Shaping a minibinder against Asp3

A proline in a loop of the target, ringed by nonpolar binder side chains, was the landmark of this site. The target was accessory Sec system protein Asp3 from Micrococcales, and its partner was a 91-residue minibinder. All structures and effects on binding described here came from computation, not from experiment.

Target sequence: MRRGEIAIVRWGSPNSRASLYGSALTLKATGEIEVVNRLMPSGTTLQEWYSYTDYQSVRGAPSLPLLHHGKTYRIDAVIAATPADSVIFDVRYYDRFNGLLRTEVLYAPSRSFEYPADCHHYTIRLLNAGCDRLEFASFALLEVDEHGQQ

Starting binder: MSLDDVLMKQIEYVIEKDPEIGEELLELFKNGEIILVVDVDSDDEELQELVEEAWELLLAEVEELSSSGSSGEVKVTVYYFDPERRRRRRR

Predicted structure:
């Protein structure tokens, strides 16, 4: 267990916010997955993870944890993309009325963000940026300590 | 409910809404392909529940295959179904 680790997030079930159209998807033990698609447009959402239920239907618990306003967090992903650096994480922040406040791209290697004071809930997306093949095991979400963040 | 039962329920749902597409999915299923059906609009509670259940059953199956000494992986196709497709074309 690492200092500050608050969640380990796996791929999860397919949902309508992602577009894996035309992809070859291989599911491995413990939820590890491989996605192969050489024709996917850049900017396509490969997967989106939720911190809050955003539909009327019955669903399982959200895969993302609650966060504290003003705290800094980071993503530590266990992934391998071909070519290298061909996938992007971003965070979308929403208000209480499910209105999108803003989107923040999380650049490697730090992939850190500060949870905004005006945010009610958030999602994390994995986006295609020229990826032919993605191996995805999980990502960890960690709180970064003000004084011990190194 | 078994993985095959859940997969068939997805196909039966599609057959009811769009027989042509549903019959294509059924043929693929009979040929051993594993297809997860996702509602394009996320408004259909039945499909969303079925895909979530199928996912959990797939994870369990892969884990079981891995434990038995087999190569523990399963190929899956995700199909994005629009249950309103026929109604939109009839406008």
């Amino acid at each position: 267990m690492r200092r500050g680790e608050i969640a380990i997030v796996r791929w999860g079930s397919p949902n309508s916010r992602a577009s894996l159209y035309g992809s070859a998807l291989t599911l491995k033990a413990t939820g590890e997955i491989e996605v192969v698609n050489r024709l996917m447009p850049s900017g396509t959402t490969l997967q989106e993870w939720y911190s809050y239920t955003d539909y009327q239907s019955v669903r399982g618990a959200p895969s993302l944890p609650l966060l504290h306003h003003g705290k800094t967090y980071r993503i530590d992903a266990v992934i391998a993309a071909t070519p290298a650096d061909s996938v992007i994480f971003d965070v979308r922040y929403y208000d209480r009325f499910n209105g999108l406040l803003r989107t923040e791209v999380l650049y490697a290697p730090s992939r850190s963000f500060e949870y905004p004071a005006d945010c009610h809930h958030y999602t994390i997306r994995l986006l295609n940026a020229g990826c032919d093949r993605l191996e995805f095991a999980s990502f960890a979400l960690l709180e970064v300590d003000e004084h011990g963040q190194q | 409910m078994s993985l095959d039962d859940v997969l068939m329920k997805q196909i039966e749902y599609v057959i009811e809404k769009d027989p042509e597409i549903g019959e294509e999915l059924l043929e693929l299923f009979k040929n051993g392909e594993i297809i997860l059906v996702v509602d394009v609009d996320s408004d259909d509670e039945e499909l969303q529940e079925l895909v979530e259940e199928a996912w959990e059953l797939l994870l369990a199956e892969v884990e079981e295959l891995s434990s038995s000494g087999s190569s523990g992986e399963v190929k899956v196709t995700v199909y994005y179904f629009d249950p309103e497709r026929r109604r939109r074309r009839r406008r």

That proline, target Pro14, lay against binder Leu36 and Val38 on the first strand, Val51 and Trp55 on the third helix, and Val78 on the second strand. The second strand also paired, backbone to backbone, with the target strand carrying Leu25 and Leu27. At each step, a script made substitutions in the incumbent, the best design so far.

The first step, Tyr80Phe, ranked far worse than the start. On the binder's second strand, the tyrosine had rested against target Ala18 through Tyr21 and hydrogen-bonded to the Leu20 backbone. With phenylalanine, the binder could not be placed reliably. Only a hydroxyl was removed, suggesting that its bond was an important anchor.

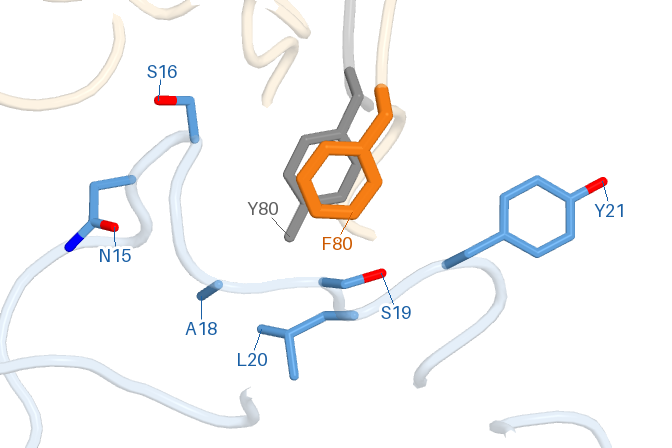
Tyr80Phe, with the old side chain gray, the new one orange, and target residues including Ala18 through Tyr21 blue. The close-ups each come from a single predicted structure, whose polar contacts are dashed; a bond that most other predictions lack is treated as absent in the text.

Ser42Ala+Glu73Phe left the ranking about level. Binder loop residue 42 gave up its hydrogen bond to target Ser16, while strand residue 73 kept target Thr26 but lost Lys28. Neither lost contact seemed essential.

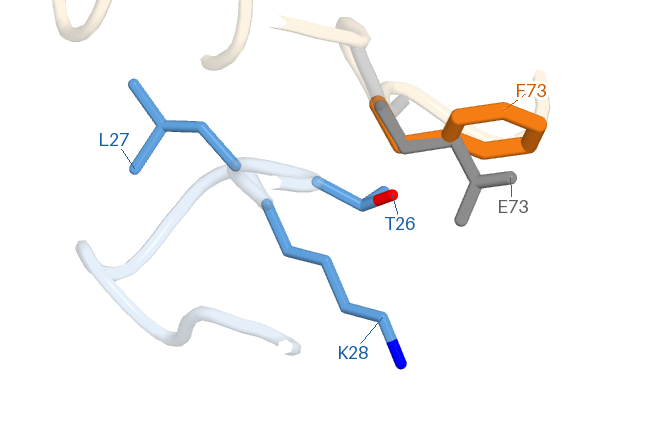
Glu73Phe beside target Thr26, Leu27 and Lys28.

Ser42Val also made little difference to the rank. Valine only grazed target Ser16, Tyr55 and Gln56, again implying that the serine's hydrogen bond was dispensable.

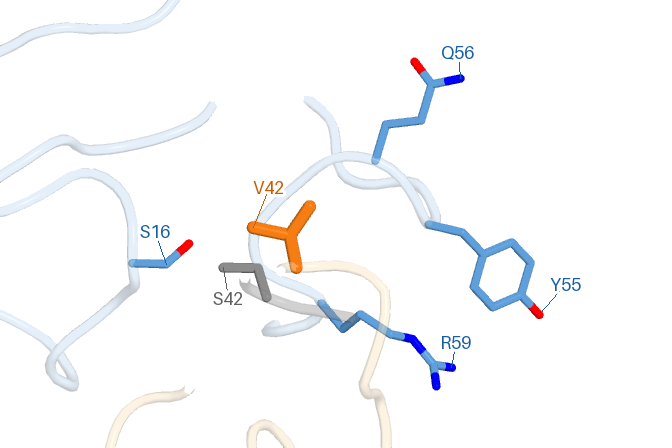
Ser42Val near target Ser16, Tyr55, Gln56 and Arg59.

Glu49Lys+Glu73Leu was expected to reduce affinity. The leucine preserved contact with target Thr26 and Lys28, while helix residue 49 went from brushing target Val58 to brushing Arg59. Repulsion between lysine and arginine was a plausible cause, though neither substitution was tested alone.

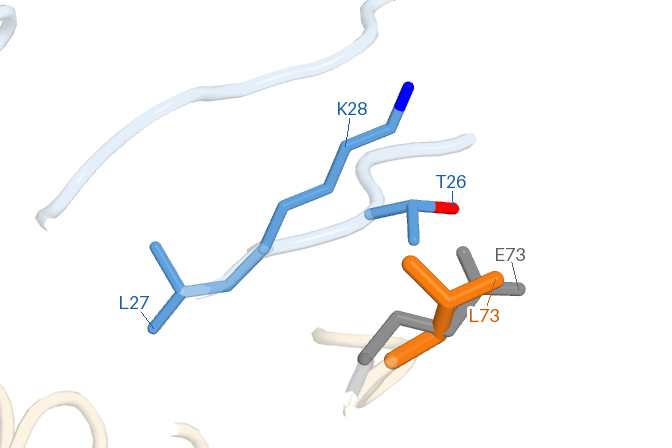
Glu73Leu with target Thr26, Leu27 and Lys28.

With Leu59Tyr, the modelled interaction was essentially unchanged. This binder helix position still met target Leu27 and now reached Gly31, hydrogen-bonding to its backbone. The added bond brought no evident gain, and leucine stayed.

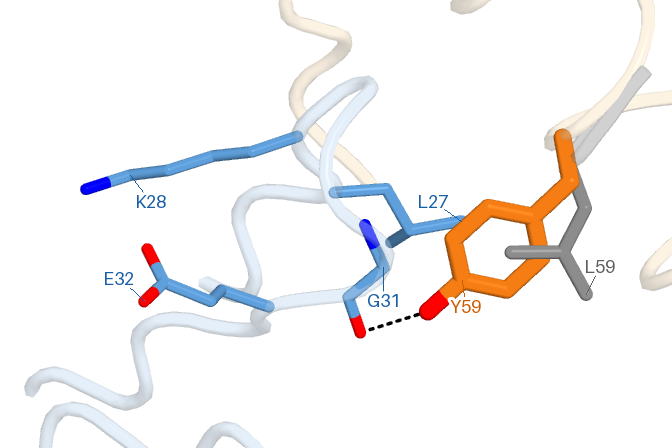
Leu59Tyr near target Leu27 and Gly31.

Leu36Tyr+Leu59Glu was predicted to destabilize the complex severely. The leucines had touched target Pro14 and Leu27, respectively, and no dependable arrangement emerged without them. Crowding at the proline or a charge beside nonpolar Leu27 could have been responsible.

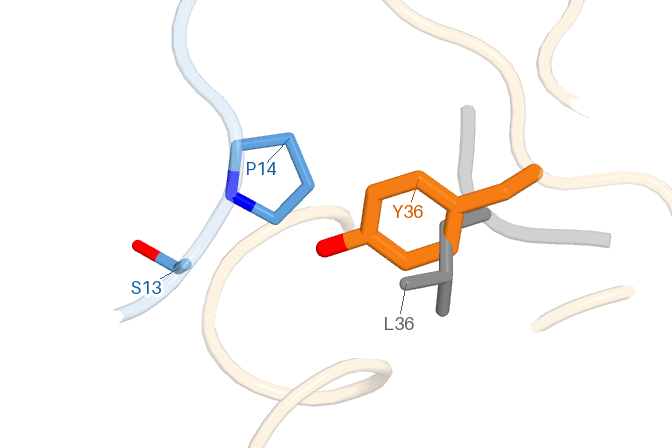
Leu36Tyr beside target Ser13 and Pro14.

Trp55Gln ranked far lower. From the binder helix, the tryptophan had spanned target Trp11 through Pro14, Leu27 and Ile33, and hydrogen-bonded to the Gly12 backbone. Glutamine left the binding mode uncertain, probably because a small, polar amide could not replace the broad indole surface.

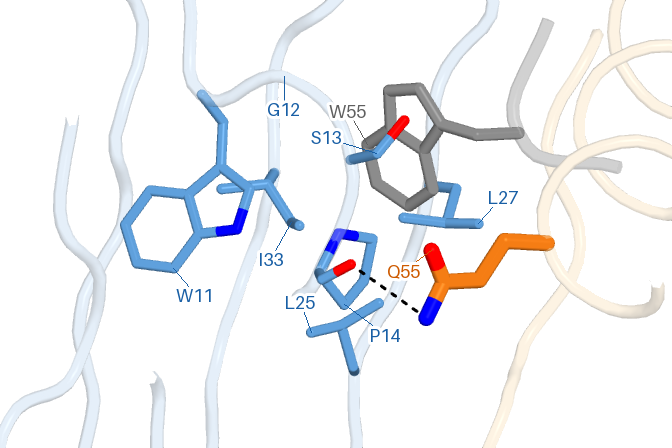
Trp55Gln among target Trp11 through Pro14, Leu25, Leu27 and Ile33.

Glu52Ala+Leu58Tyr made the modelled interaction much weaker. These helix positions had contacted target Arg59 and Leu27, respectively, and the variant had no trustworthy placement. Losing an acid near the arginine might have hurt, as might extra bulk at binder position 58.

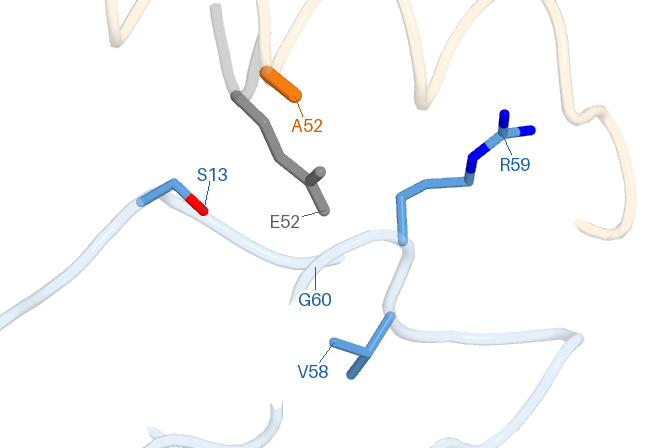
Glu52Ala near target Ser13, Val58, Arg59 and Gly60.

Val74Leu ranked better and became the incumbent. Before and after, this binder strand residue shared a backbone hydrogen bond with target Leu27. The longer side chain may have filled space better, but the contacts did not explain the gain.

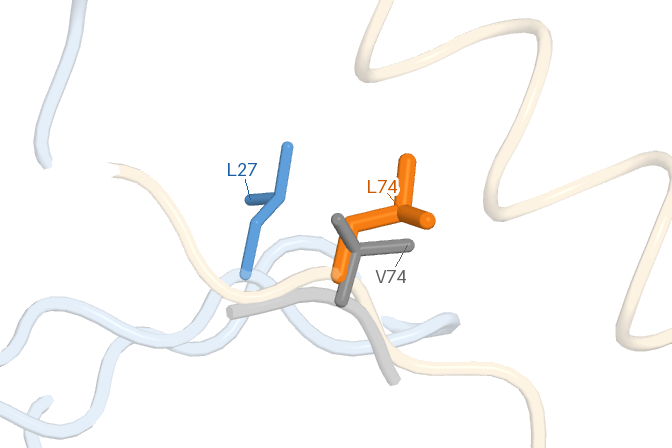
Val74Leu next to target Leu27.

Leu58Tyr+Val76Leu, made with Leu74 in place, ranked far worse. Binder Leu58 had only skimmed target Leu27 in this incumbent, while binder Val76 had paired with and leaned on target Leu25. No convincing complex resulted. Tyr58 had now appeared in two such failures, making it a suspect, although it was never isolated.

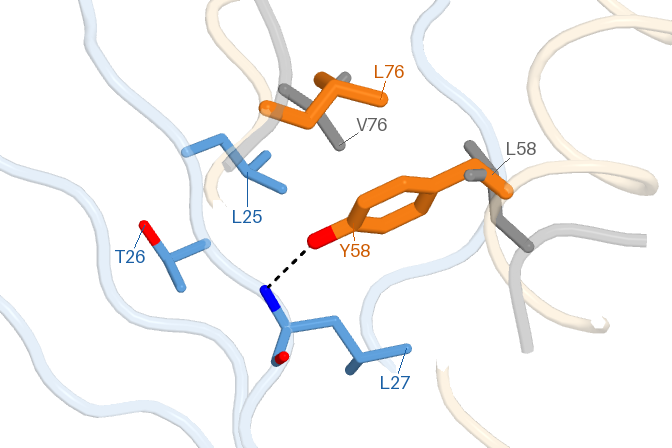
Leu58Tyr+Val76Leu with target Leu25, Thr26 and Leu27.

Val62Pro was expected to reduce affinity sharply. Valine had covered target Leu27, Lys28 and Ala29, whereas proline held no lasting contact. Lacking a backbone amide hydrogen, proline probably disturbed the binder's helix.

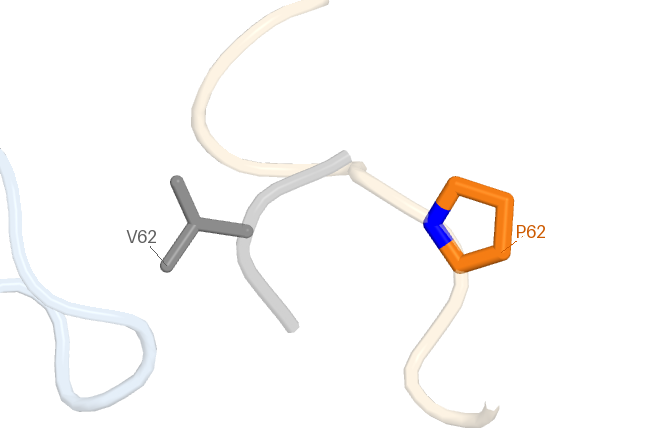
Val62Pro, with the old binder superimposed on the new pose and no target residue near enough to draw.

Under Val38His+Glu63Phe, the modelled interaction became far weaker. On the first strand, histidine gained hydrogen bonds to the backbone of target Asn15 and Ser16 but lost Pro14. Helix residue 63 remained marginal near target Ala29. The new bonds may have been a poor trade for nonpolar packing, though the phenylalanine could also have contributed.

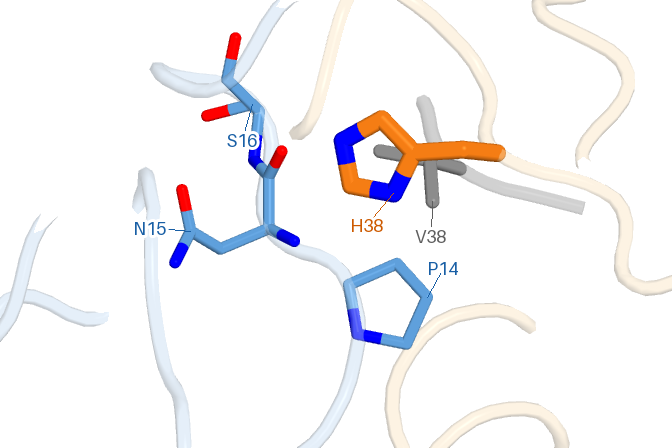
Val38His beside target Pro14, Asn15 and Ser16.

Val38Phe+Leu59Val ranked much lower. Phenylalanine retained target Pro14, Asn15 and Ser16, but the shortened residue 59 scarcely reached target Leu27. Despite some gains elsewhere, binder Trp55 lost target Trp11 and binder Val78 lost target Pro14, suggesting that the pair had shifted the central packing.

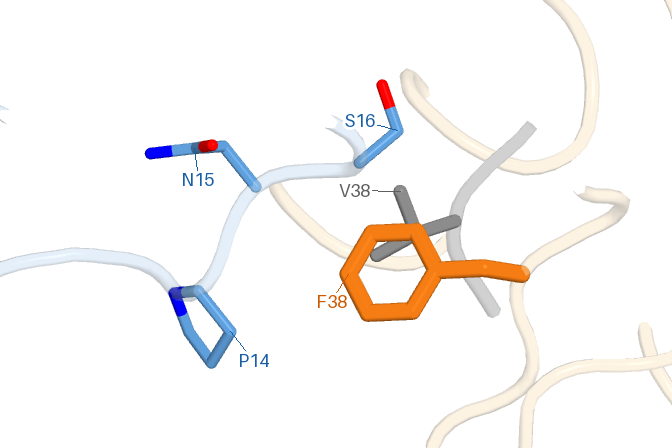
Val38Phe with target Pro14, Asn15 and Ser16.

Val40Pro+Val62Arg was predicted to destabilize the complex greatly. Loop residue 40 stayed at the fringe of target Ser16, and arginine kept the old contacts of position 62 while adding a hydrogen bond to the target Gly31 backbone. However, binder Val38 lost target Pro14 and Asn15, and binder Leu59 lost target Leu27. Either a stiffened loop or the long arginine might have displaced them.

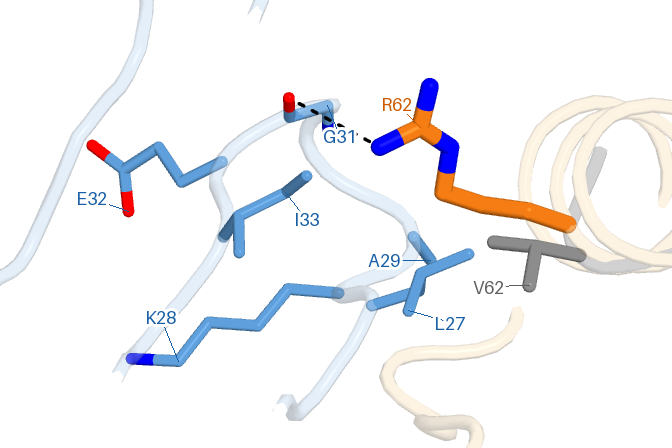
Val62Arg near target Leu27, Lys28, Ala29 and Gly31.

Met1Gln ranked about the same as the incumbent. Neither residue at the binder's amino terminus made persistent contact with the target.

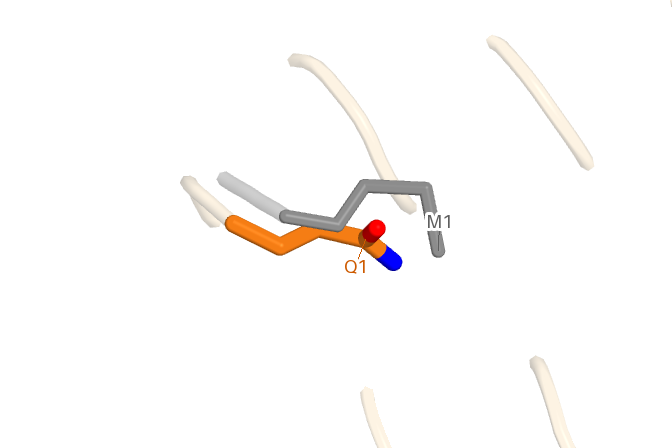
Met1Gln, with no target residue close enough to show.

Tyr79Phe had no appreciable effect on predicted affinity. Unlike its binder strand neighbour Tyr80, this residue did not engage the target in either form, which likely made its hydroxyl expendable.

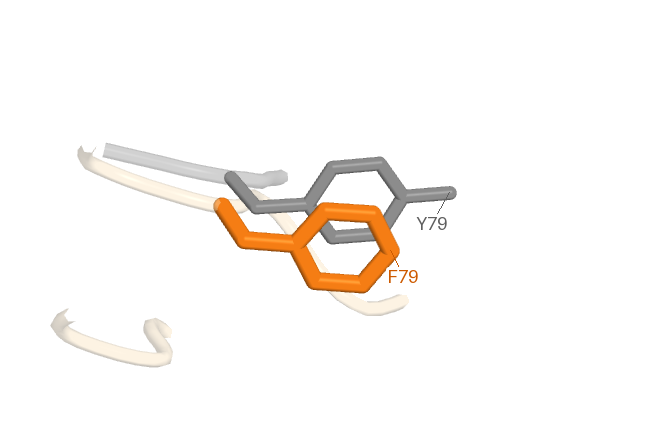
Tyr79Phe, with no target residue within drawing range.

Glu63Lys hardly moved the ranking. The helix glutamate had lightly touched target Ala29 and Thr30, and lysine just reached Ala29. The position seemed too peripheral for a charge reversal to matter.

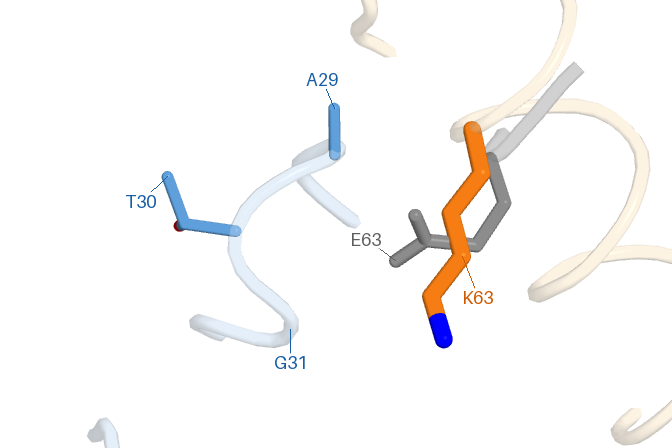
Glu63Lys near target Ala29, Thr30 and Gly31.

Val62Gln+Val76Tyr was expected to enhance affinity greatly, and it replaced the incumbent. On the helix, glutamine kept target Leu27 and Ala29, exchanged Lys28 for Gly31, and hydrogen-bonded to the Ala29 backbone. The tyrosine maintained strand pairing and packing with target Leu25. Binder Leu58 and Leu74 closed onto target Leu27 as binder Trp55 left it, and binder Tyr80 gained a bond to the target Ala18 backbone. An amide suited to the target's loop and a larger ring along its strand may have improved the fit, but their contributions could not be separated.

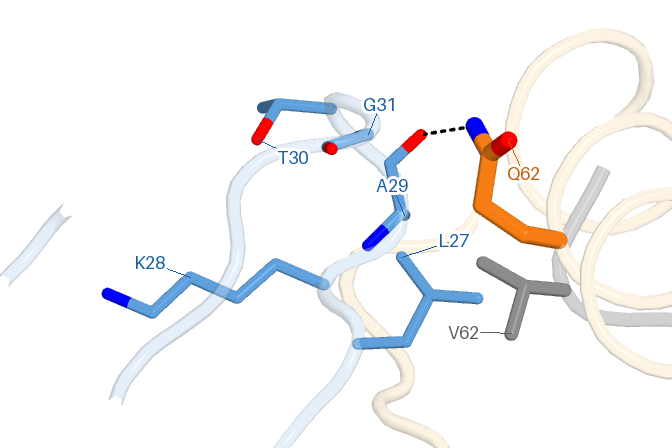
Val62Gln alongside target Leu27 through Gly31.

The best design overall thus carried Val62Gln+Val74Leu+Val76Tyr. It ranked far better than the start, and its interface was predicted with confidence.

Final binder: MSLDDVLMKQIEYVIEKDPEIGEELLELFKNGEIILVVDVDSDDEELQELVEEAWELLLAEQEELSSSGSSGELKYTVYYFDPERRRRRRR

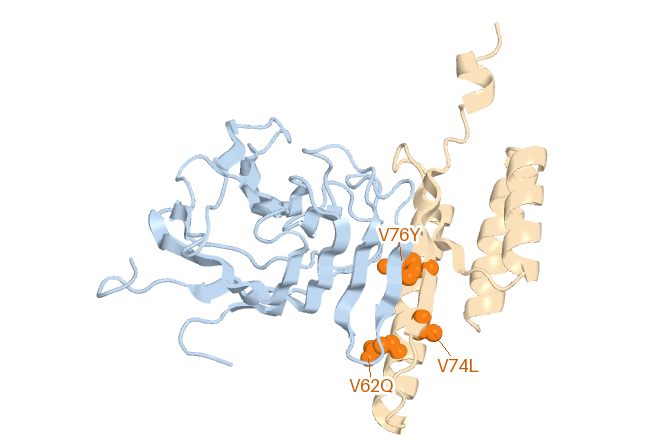
The whole final complex, with the target pale blue, the binder pale orange, and the side chains from Val62Gln+Val74Leu+Val76Tyr as orange spheres.

For this target, the predictions favored compact nonpolar side chains at binder positions 36, 38, 51 and 78 around target Pro14, a broad tryptophan at 55, and a tyrosine at 80 whose hydroxyl could reach the target backbone. They also favored strand pairing through binder Leu74 and Tyr76, nonpolar cover for target Leu27 from binder positions 58 and 59, and a neutral hydrogen-bonding glutamine at 62, tested only together with Tyr76. An acid at binder position 49 looked worth keeping, since it formed a salt bridge with target Arg59 in the final model.

Binder positions 1, 42, 63 and 79 each tolerated change. The predictions argued against replacing binder Trp55 with a smaller polar residue, removing the Tyr80 hydroxyl, or putting proline at 62. On the less certain evidence of paired substitutions, they also disfavored rings at binder positions 36, 38 and 58, and new hydrogen bonds gained at the expense of packing around the target's proline.